# Fitting a nanobody to a helix-and-loop surface

A surface of helices and loops poses a mixed chemical problem. Its exposed nonpolar groups offer area to bury, but they lie among amides, carboxylates and backbone atoms that need partners when water is displaced. Here that surface belongs to a DUF3168 domain-containing protein from Pseudomonadota, and the binder is a nanobody.

Target sequence: MTNASFALQSAVFAALCADETMQSLVGVPPRLYDAVPPNPVFPYAVLGDGSETNAGTATEESSEHILTLTAWSQNGGHAESKSIADAIRFRLNNATLSLDGHALVDLRFVDCDYARQTDGETYSAKLRFRAVTEPI

Starting nanobody: QVQLVESGGGLVQAGGSLRLSCVVSGSISSSNTLGWYRQAPGKQRELVAAIASNGYTDYVDSVKGRFTISKDNAKKTVYLQMNSLKPEDTADYFCNLAIYRYGAEEVWGQGTQVTVSS

Structure prediction before any mutation:
Amino acid sequence: MTNASFALQSAVFAALCADETMQSLVGVPPRLYDAVPPNPVFPYAVLGDGSETNAGTATEESSEHILTLTAWSQNGGHAESKSIADAIRFRLNNATLSLDGHALVDLRFVDCDYARQTDGETYSAKLRFRAVTEPI
Amino acid sequence: QVQLVESGGGLVQAGGSLRLSCVVSGSISSSNTLGWYRQAPGKQRELVAAIASNGYTDYVDSVKGRFTISKDNAKKTVYLQMNSLKPEDTADYFCNLAIYRYGAEEVWGQGTQVTVSS
Repeated sequence: MTNASFALQSAVFAALCADETMQSLVGVPPRLYDAVPPNPVFPYAVLGDGSETNAGTATEESSEHILTLTAWSQNGGHAESKSIADAIRFRLNNATLSLDGHALVDLRFVDCDYARQTDGETYSAKLRFRAVTEPI
Repeated sequence: QVQLVESGGGLVQAGGSLRLSCVVSGSISSSNTLGWYRQAPGKQRELVAAIASNGYTDYVDSVKGRFTISKDNAKKTVYLQMNSLKPEDTADYFCNLAIYRYGAEEVWGQGTQVTVSS
């Protein structure tokens, strides 16, 4: 049985890698990582930390997930990281995704935090999504 | 079930050209990316060129302007035209298919050796 969090992460990864706007922004194949390689080429995006919380009842199993994605850019300001964040938000908010062994009940954008890093050259956009899954 | 078979490698003088071919057998029914990677002795495998199902391409900087990736959907074949070859291009070249469904599923070929002599 595939873990719900892994099934969700895998489906999100596949959806973003196949997305035309993501390909135009972060390359072919898209530079979307779970583990960032050494000396990554900018821009890129990362599947970050998340959580899974039991959202079931006595009679129905369900999980609530928080998942995080971060876009990283070194293109002279916030514009590139914001464009990548917009592409991620557009593709994932209210999306219908096929998860192995689970149903995706809901996938909603929560917030995004934009930051310039202490090196003064690197810009980030950190998105959070809430998802609800049920086993099938 | 899907297999990749590379051909076209060999020995060539610097400044010469080679065309690599990768034939895809089996069914590809979803969004995918086909690509060429290379690995020189003692180095990590690196992306050389890739082409997405929508036609977008990308190249590593060191080959831009010299290498061209293309595909023939009818023949289920992806090509890498390598011009102006340099000794630094010497490597095993691998065809890769990424299929995007429940995650990325990758298929690799066995590779074809390209040797560029000075």

All structures and effects on binding are computed, not measured. Numbering runs sequentially along each chain and follows no antibody scheme. Each step makes substitutions in the reference, meaning the best nanobody so far.

## CDR2 and the neighbouring loops

Step 1. What does D58G do in CDR2?

Result: It is expected to hurt binding. Binder Asp58 rests against target Val28 and hydrogen-bonds to its backbone. Glycine has no side chain for either job, which may be why the variant cannot be placed reliably on the target.

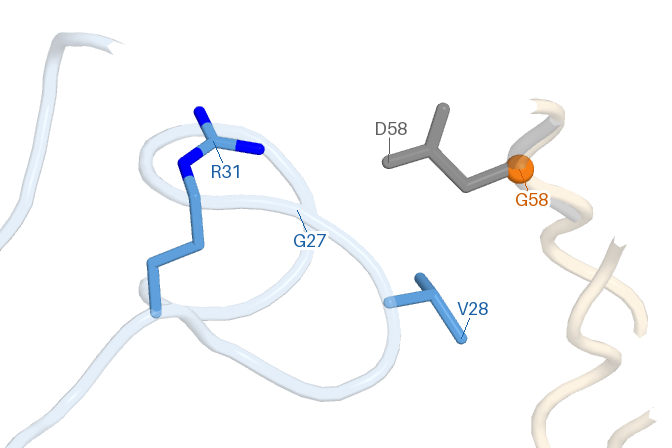
D58G overlaid on the reference pose near target Gly27, Val28 and Arg31, with old side chains gray, new ones orange and target residues blue. In every panel, a dashed line is a polar contact in that particular model; a bond that most other predictions lack is treated as absent in the text.

Step 2. How does S31V/A98Y, spanning CDR1 and CDR3, fare?

Result: The pair is expected to hurt. In the reference, binder Ser31 grazes target Ala18, while binder Ala98 has no consistent partner. Both substitutions add bulk, but the variant's pose is uncertain, and neither can be blamed alone.

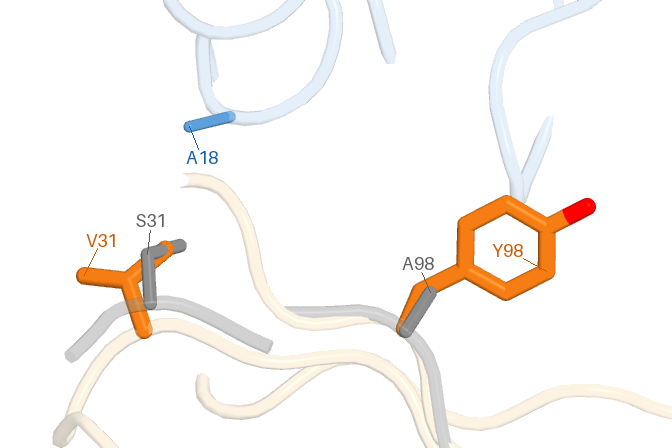
S31V/A98Y overlaid on the reference pose, with target Ala18.

Step 3. What follows from T57V/D58P in CDR2?

Result: This is expected to hurt. Binder Thr57 only brushes target Val28, whereas Asp58 supplies a hydrogen bond that proline cannot reproduce. No dependable pose emerges; the missing bond, proline's rigidity or the new valine could each contribute.

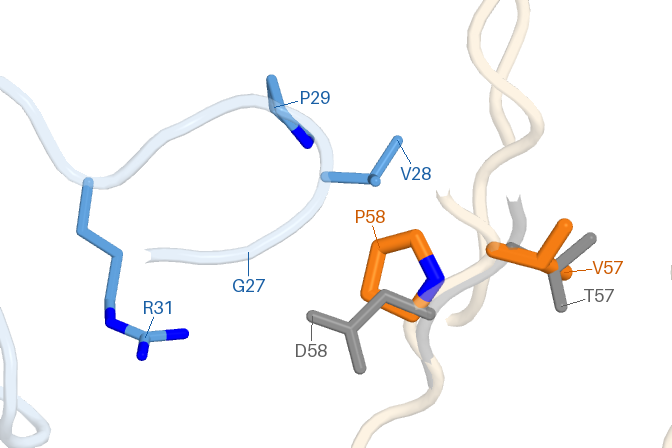
T57V/D58P overlaid on the reference pose near target Gly27, Val28, Pro29 and Arg31.

Step 4. What is the effect of Y56E in CDR2?

Result: Glutamate is expected to hurt. Binder Tyr56 lies against target Gln23 and Ser24, and the variant has no clear placement. Trading a broad ring for a negative charge near target Glu20 plausibly costs contact and adds repulsion.

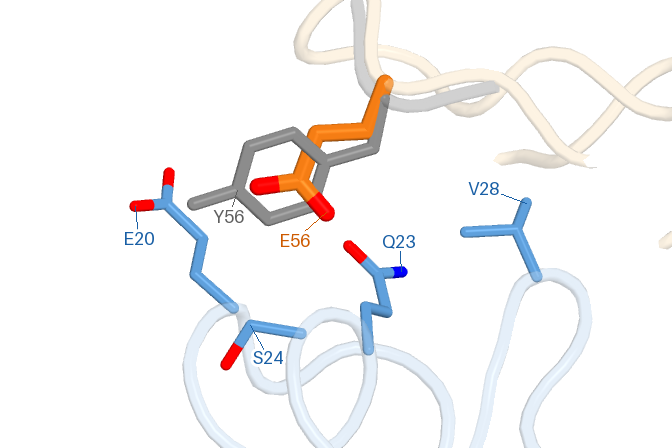
Y56E overlaid on the reference pose beside target Glu20, Gln23, Ser24 and Val28.

## CDR3 beside the target's proline loop

Step 5. What does A98Q do in CDR3?

Result: It is expected to help greatly, and this design replaces the starting nanobody as the reference. Binder Gln98 reaches target Pro29, where alanine made no lasting contact. Binder Thr33 also gains target Val28, while binder Tyr100 meets target Pro30 and hydrogen-bonds to Gln23.

In exchange, binder Asn54 and Tyr100 lose target Glu20 and Ala14 respectively, and binder Asp58 loses its hydrogen bond. The longer side chain may fill a gap and resettle its neighbours.

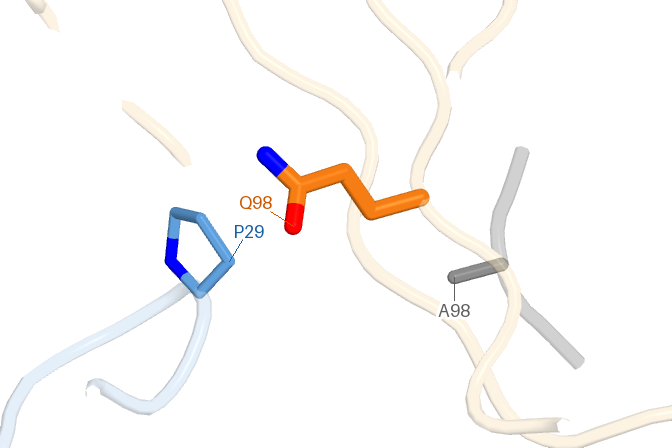
A98Q beside target Pro29.

Step 6. How does Q98A/R101G in CDR3 compare?

Result: The combination is expected to hurt badly. It removes binder Gln98 from target Pro29 and binder Arg101 from its faint contact with target Phe13, leaving no trustworthy pose. Undoing the previous gain probably matters, but glycine's share is unresolved.

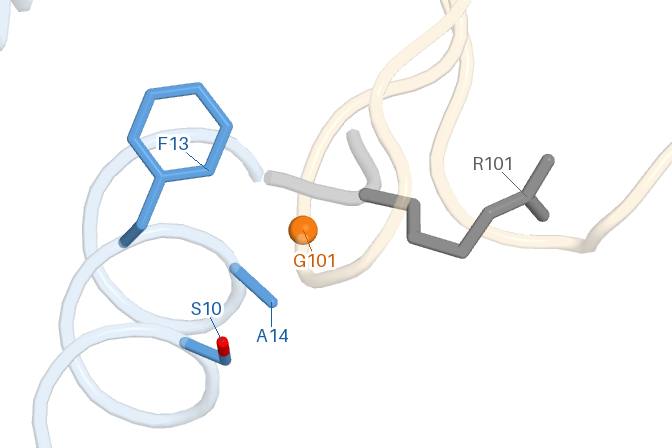
R101G, from Q98A/R101G, overlaid on the reference pose near target Ser10, Phe13 and Ala14.

## CDR1 and CDR2 along the helices

Step 7. What happens with Y56R in CDR2?

Result: Arginine is expected to help, and it joins Gln98 in the reference. It touches the same target residues as the tyrosine it replaces: Gln23, Ser24 and Val28. The contacts therefore do not explain the gain. Attraction to nearby target Glu20 is a reasonable inference that also fits glutamate's poor showing, although no salt bridge appears here.

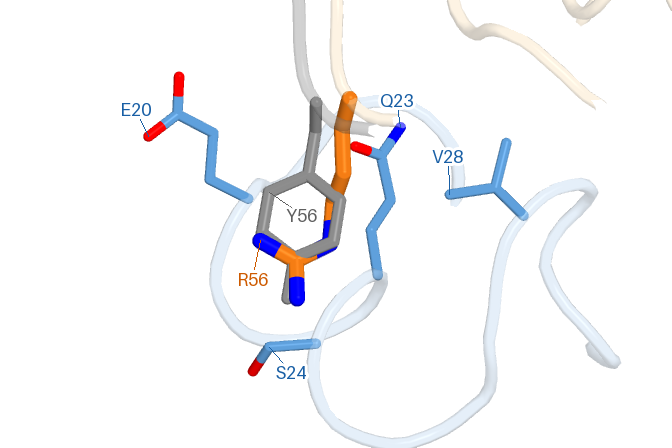
Y56R with target Glu20, Gln23, Ser24 and Val28.

Step 8. What does S31V in CDR1 do alone?

Result: It is expected to hurt considerably. Binder Val31 makes fuller contact with target Ala18 than serine does. However, binder Thr33 loses target Val28, and binder Tyr100 loses both target Ala18 and its hydrogen bond to Gln23. In this background, the local gain seems to come at a wider cost.

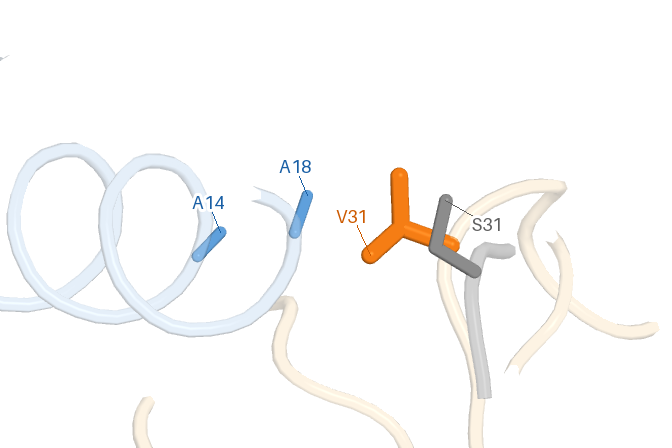
S31V near target Ala14 and Ala18.

Step 9. How does T33L in CDR1 fare?

Result: Leucine is expected to hurt severely. Binder Thr33 sits against target Val28 and Pro29, and its replacement leaves the pose uncertain. Those nonpolar partners suit leucine chemically, so its greater size or the loss of the hydroxyl may be the trouble.

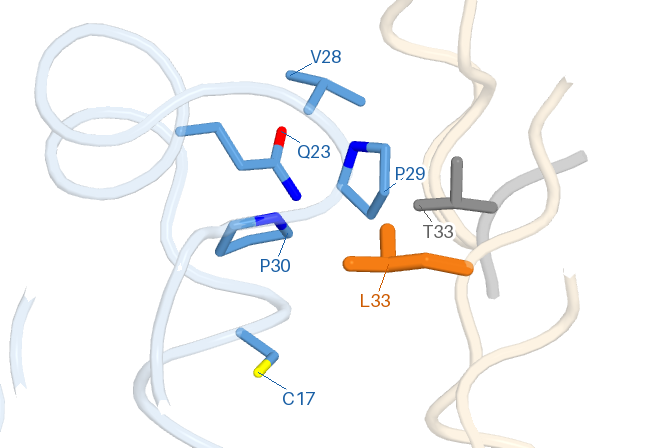
T33L among target Cys17, Gln23, Val28, Pro29 and Pro30.

Step 10. What comes of N54Y/R56G in CDR2?

Result: Together they are expected to hurt greatly. Binder Tyr54 leans on target Glu20 but gives up asparagine's hydrogen bond to target Gln23. Binder Gly56 retains only a trace of contact with target Val28.

Elsewhere, binder Ser31 gains target Ala18, and binder Gly103 forms a backbone hydrogen bond with target Ser10. Binder Thr33 loses target Val28, and binder Tyr100 loses target Gln23 and Pro30. The losses around Gln23 may dominate, but neither substitution is isolated.

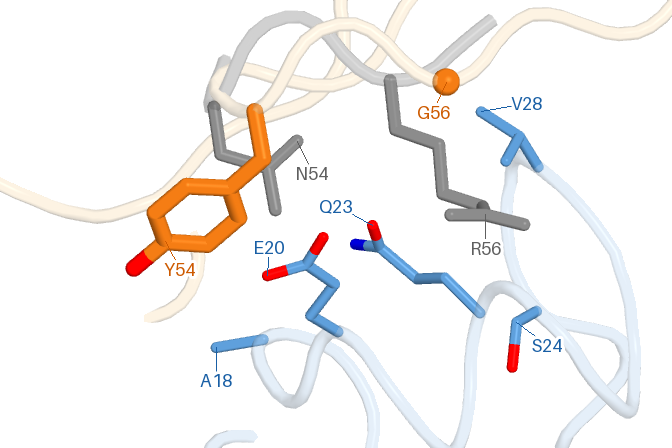
N54Y/R56G with target Ala18, Glu20, Gln23, Ser24 and Val28.

## CDR3 and its surroundings

Step 11. What is the effect of Y100I in CDR3?

Result: This is expected to hurt sharply. Binder Tyr100 spans target Cys17, Ala18 and Pro30 while hydrogen-bonding to Gln23. Isoleucine is nonpolar but lacks the reach, flat ring and hydroxyl, which probably explains why no convincing pose is found.

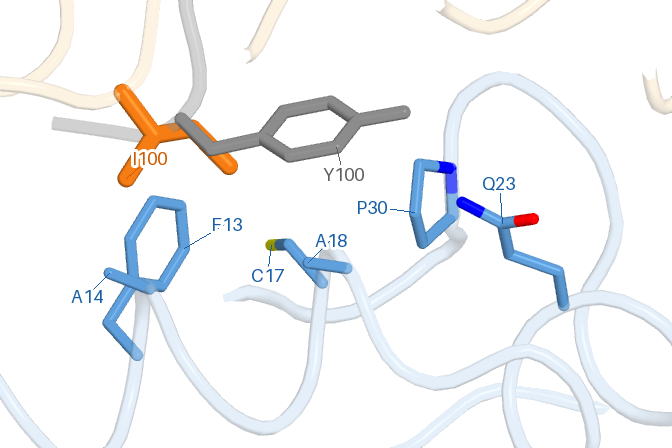
Y100I overlaid on the reference pose near target Cys17, Ala18, Gln23 and Pro30.

Step 12. How does D58W/Y102I, in CDR2 and CDR3, compare?

Result: The pair is expected to hurt greatly. In the current reference, binder Asp58 touches target Val28 and again hydrogen-bonds to its backbone. Binder Tyr102 contacts target Phe6, Gln9, Ser10, Phe13, Asp34 and Leu47, with hydrogen bonds to Gln9 and Asp34. The variant cannot be positioned reliably, and either substitution could be responsible.

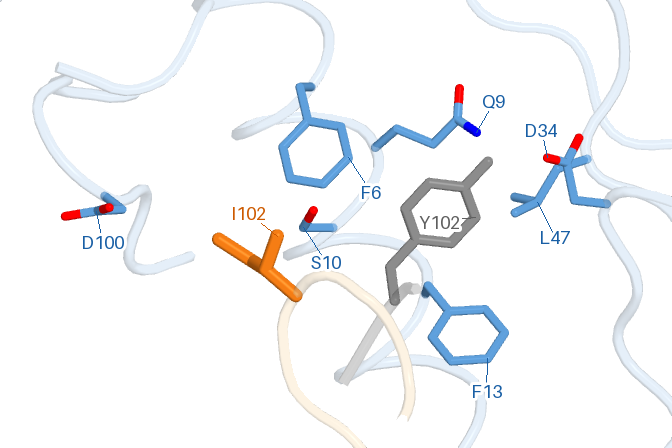
Y102I, from D58W/Y102I, overlaid on the reference pose near target Phe6, Gln9, Phe13 and Asp34.

Step 13. What does Q98M do in CDR3?

Result: It is expected to make little difference, so the reference keeps glutamine. Methionine trades firm contact with target Pro29 for light touches on target Phe13, Cys17, Pro29 and Pro30. The similar outcomes suggest that length and flexibility matter more here than the amide.

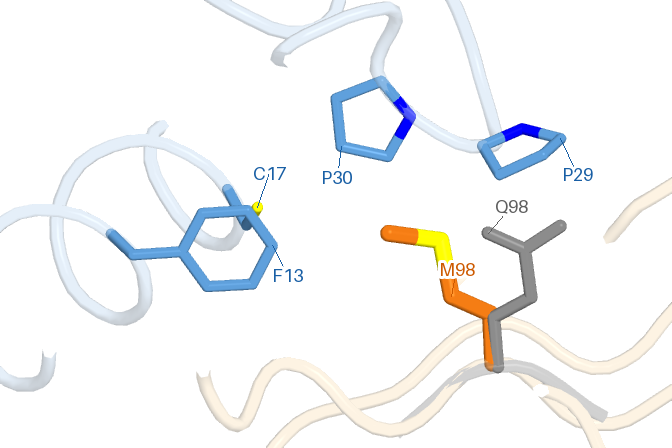
Q98M among target Phe13, Cys17, Pro29 and Pro30.

Step 14. What follows from S31V/G103D, in CDR1 and CDR3?

Result: The pair is expected to help, and both substitutions enter the reference. Binder Val31 meets target Ala18, with the same losses elsewhere as in step 8. This time, binder Arg56 gains a salt bridge to target Glu20, and binder Tyr100 and Ala104 settle against target Phe13.

Because S31V alone is expected to hurt the same reference, G103D makes the difference when valine is present; it is untested alone. Its own contacts do not explain this: glycine has no steady partner, and aspartate lies near the like-charged target Asp34. A shift in how the nanobody sits is one possibility.

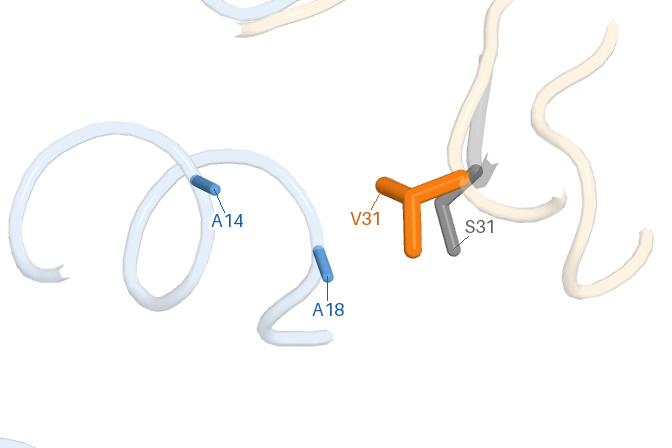
S31V, from S31V/G103D, near target Ala14 and Ala18.

Step 15. What happens with N32Y in CDR1?

Result: Binding is expected to stay about the same, and the reference retains Asn32. Neither side chain consistently touches the target, so the ring apparently has nothing to add.

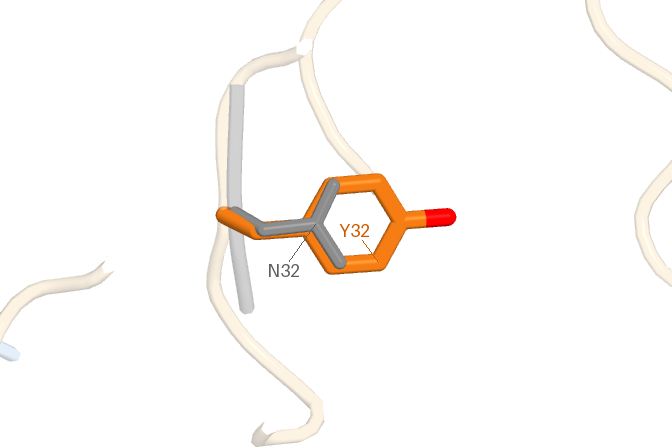
N32Y, with no target residue close enough to draw.

Step 16. How does Y102K in CDR3 fare?

Result: Lysine is expected to hurt greatly. Binder Tyr102 lies against target Phe6 and Gln9, hydrogen-bonding to the latter. Lysine instead contacts target Ser98, Leu99 and Asp100, with a salt bridge to Asp100 and a backbone hydrogen bond to target Ala11.

Binder Asp58 recovers its hydrogen bond, and binder Tyr100 regains target Ala18 but leaves Phe13 and Pro30. Binder Arg56 loses its salt bridge. The new charge pair seems a poor exchange for the tyrosine's contacts and the arrangement around them.

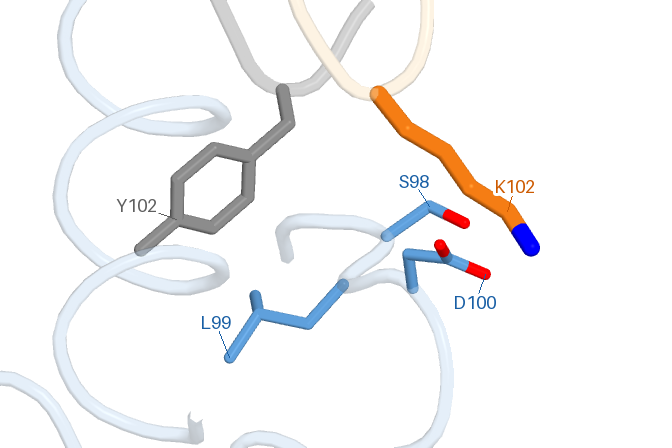
Y102K near target Ser98, Leu99 and Asp100, with the old binder overlaid on the new pose.

## The whole interface

The best design carries S31V/Y56R/A98Q/G103D. Its interface is modelled with confidence, and it is predicted to bind far better than the starting nanobody.

Final nanobody: QVQLVESGGGLVQAGGSLRLSCVVSGSISSVNTLGWYRQAPGKQRELVAAIASNGRTDYVDSVKGRFTISKDNAKKTVYLQMNSLKPEDTADYFCNLQIYRYDAEEVWGQGTQVTVSS

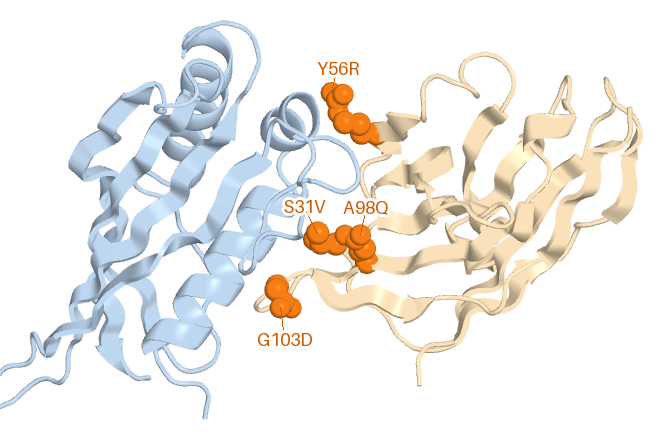
The final complex, with the target pale blue, the binder pale orange and side chains that differ from the start as orange spheres.

Around target Val28 and Pro29, the predictions favor compact Thr33, Asp58 and a flexible, medium-length side chain at binder position 98, either glutamine or methionine. Binder Leu47 and Ala50 add nonpolar contact, though neither is varied.

Along the helices, they favor binder Arg56 near target Glu20, in a design where binder Asn54 hydrogen-bonds to target Gln23. Tyrosines at binder positions 100 and 102 combine broad rings with hydrogen-bonding ability, covering target Phe13 and Cys17 on one side and Phe6 and Gln9 on the other. Binder Val31 is favored only alongside Asp103.

The predictions argue against glutamate at binder position 56, leucine at 33, glycine at 58, isoleucine at 100 and lysine at 102. They also warn against judging a substitution by one new contact, since it can come with losses across the rest of the interface.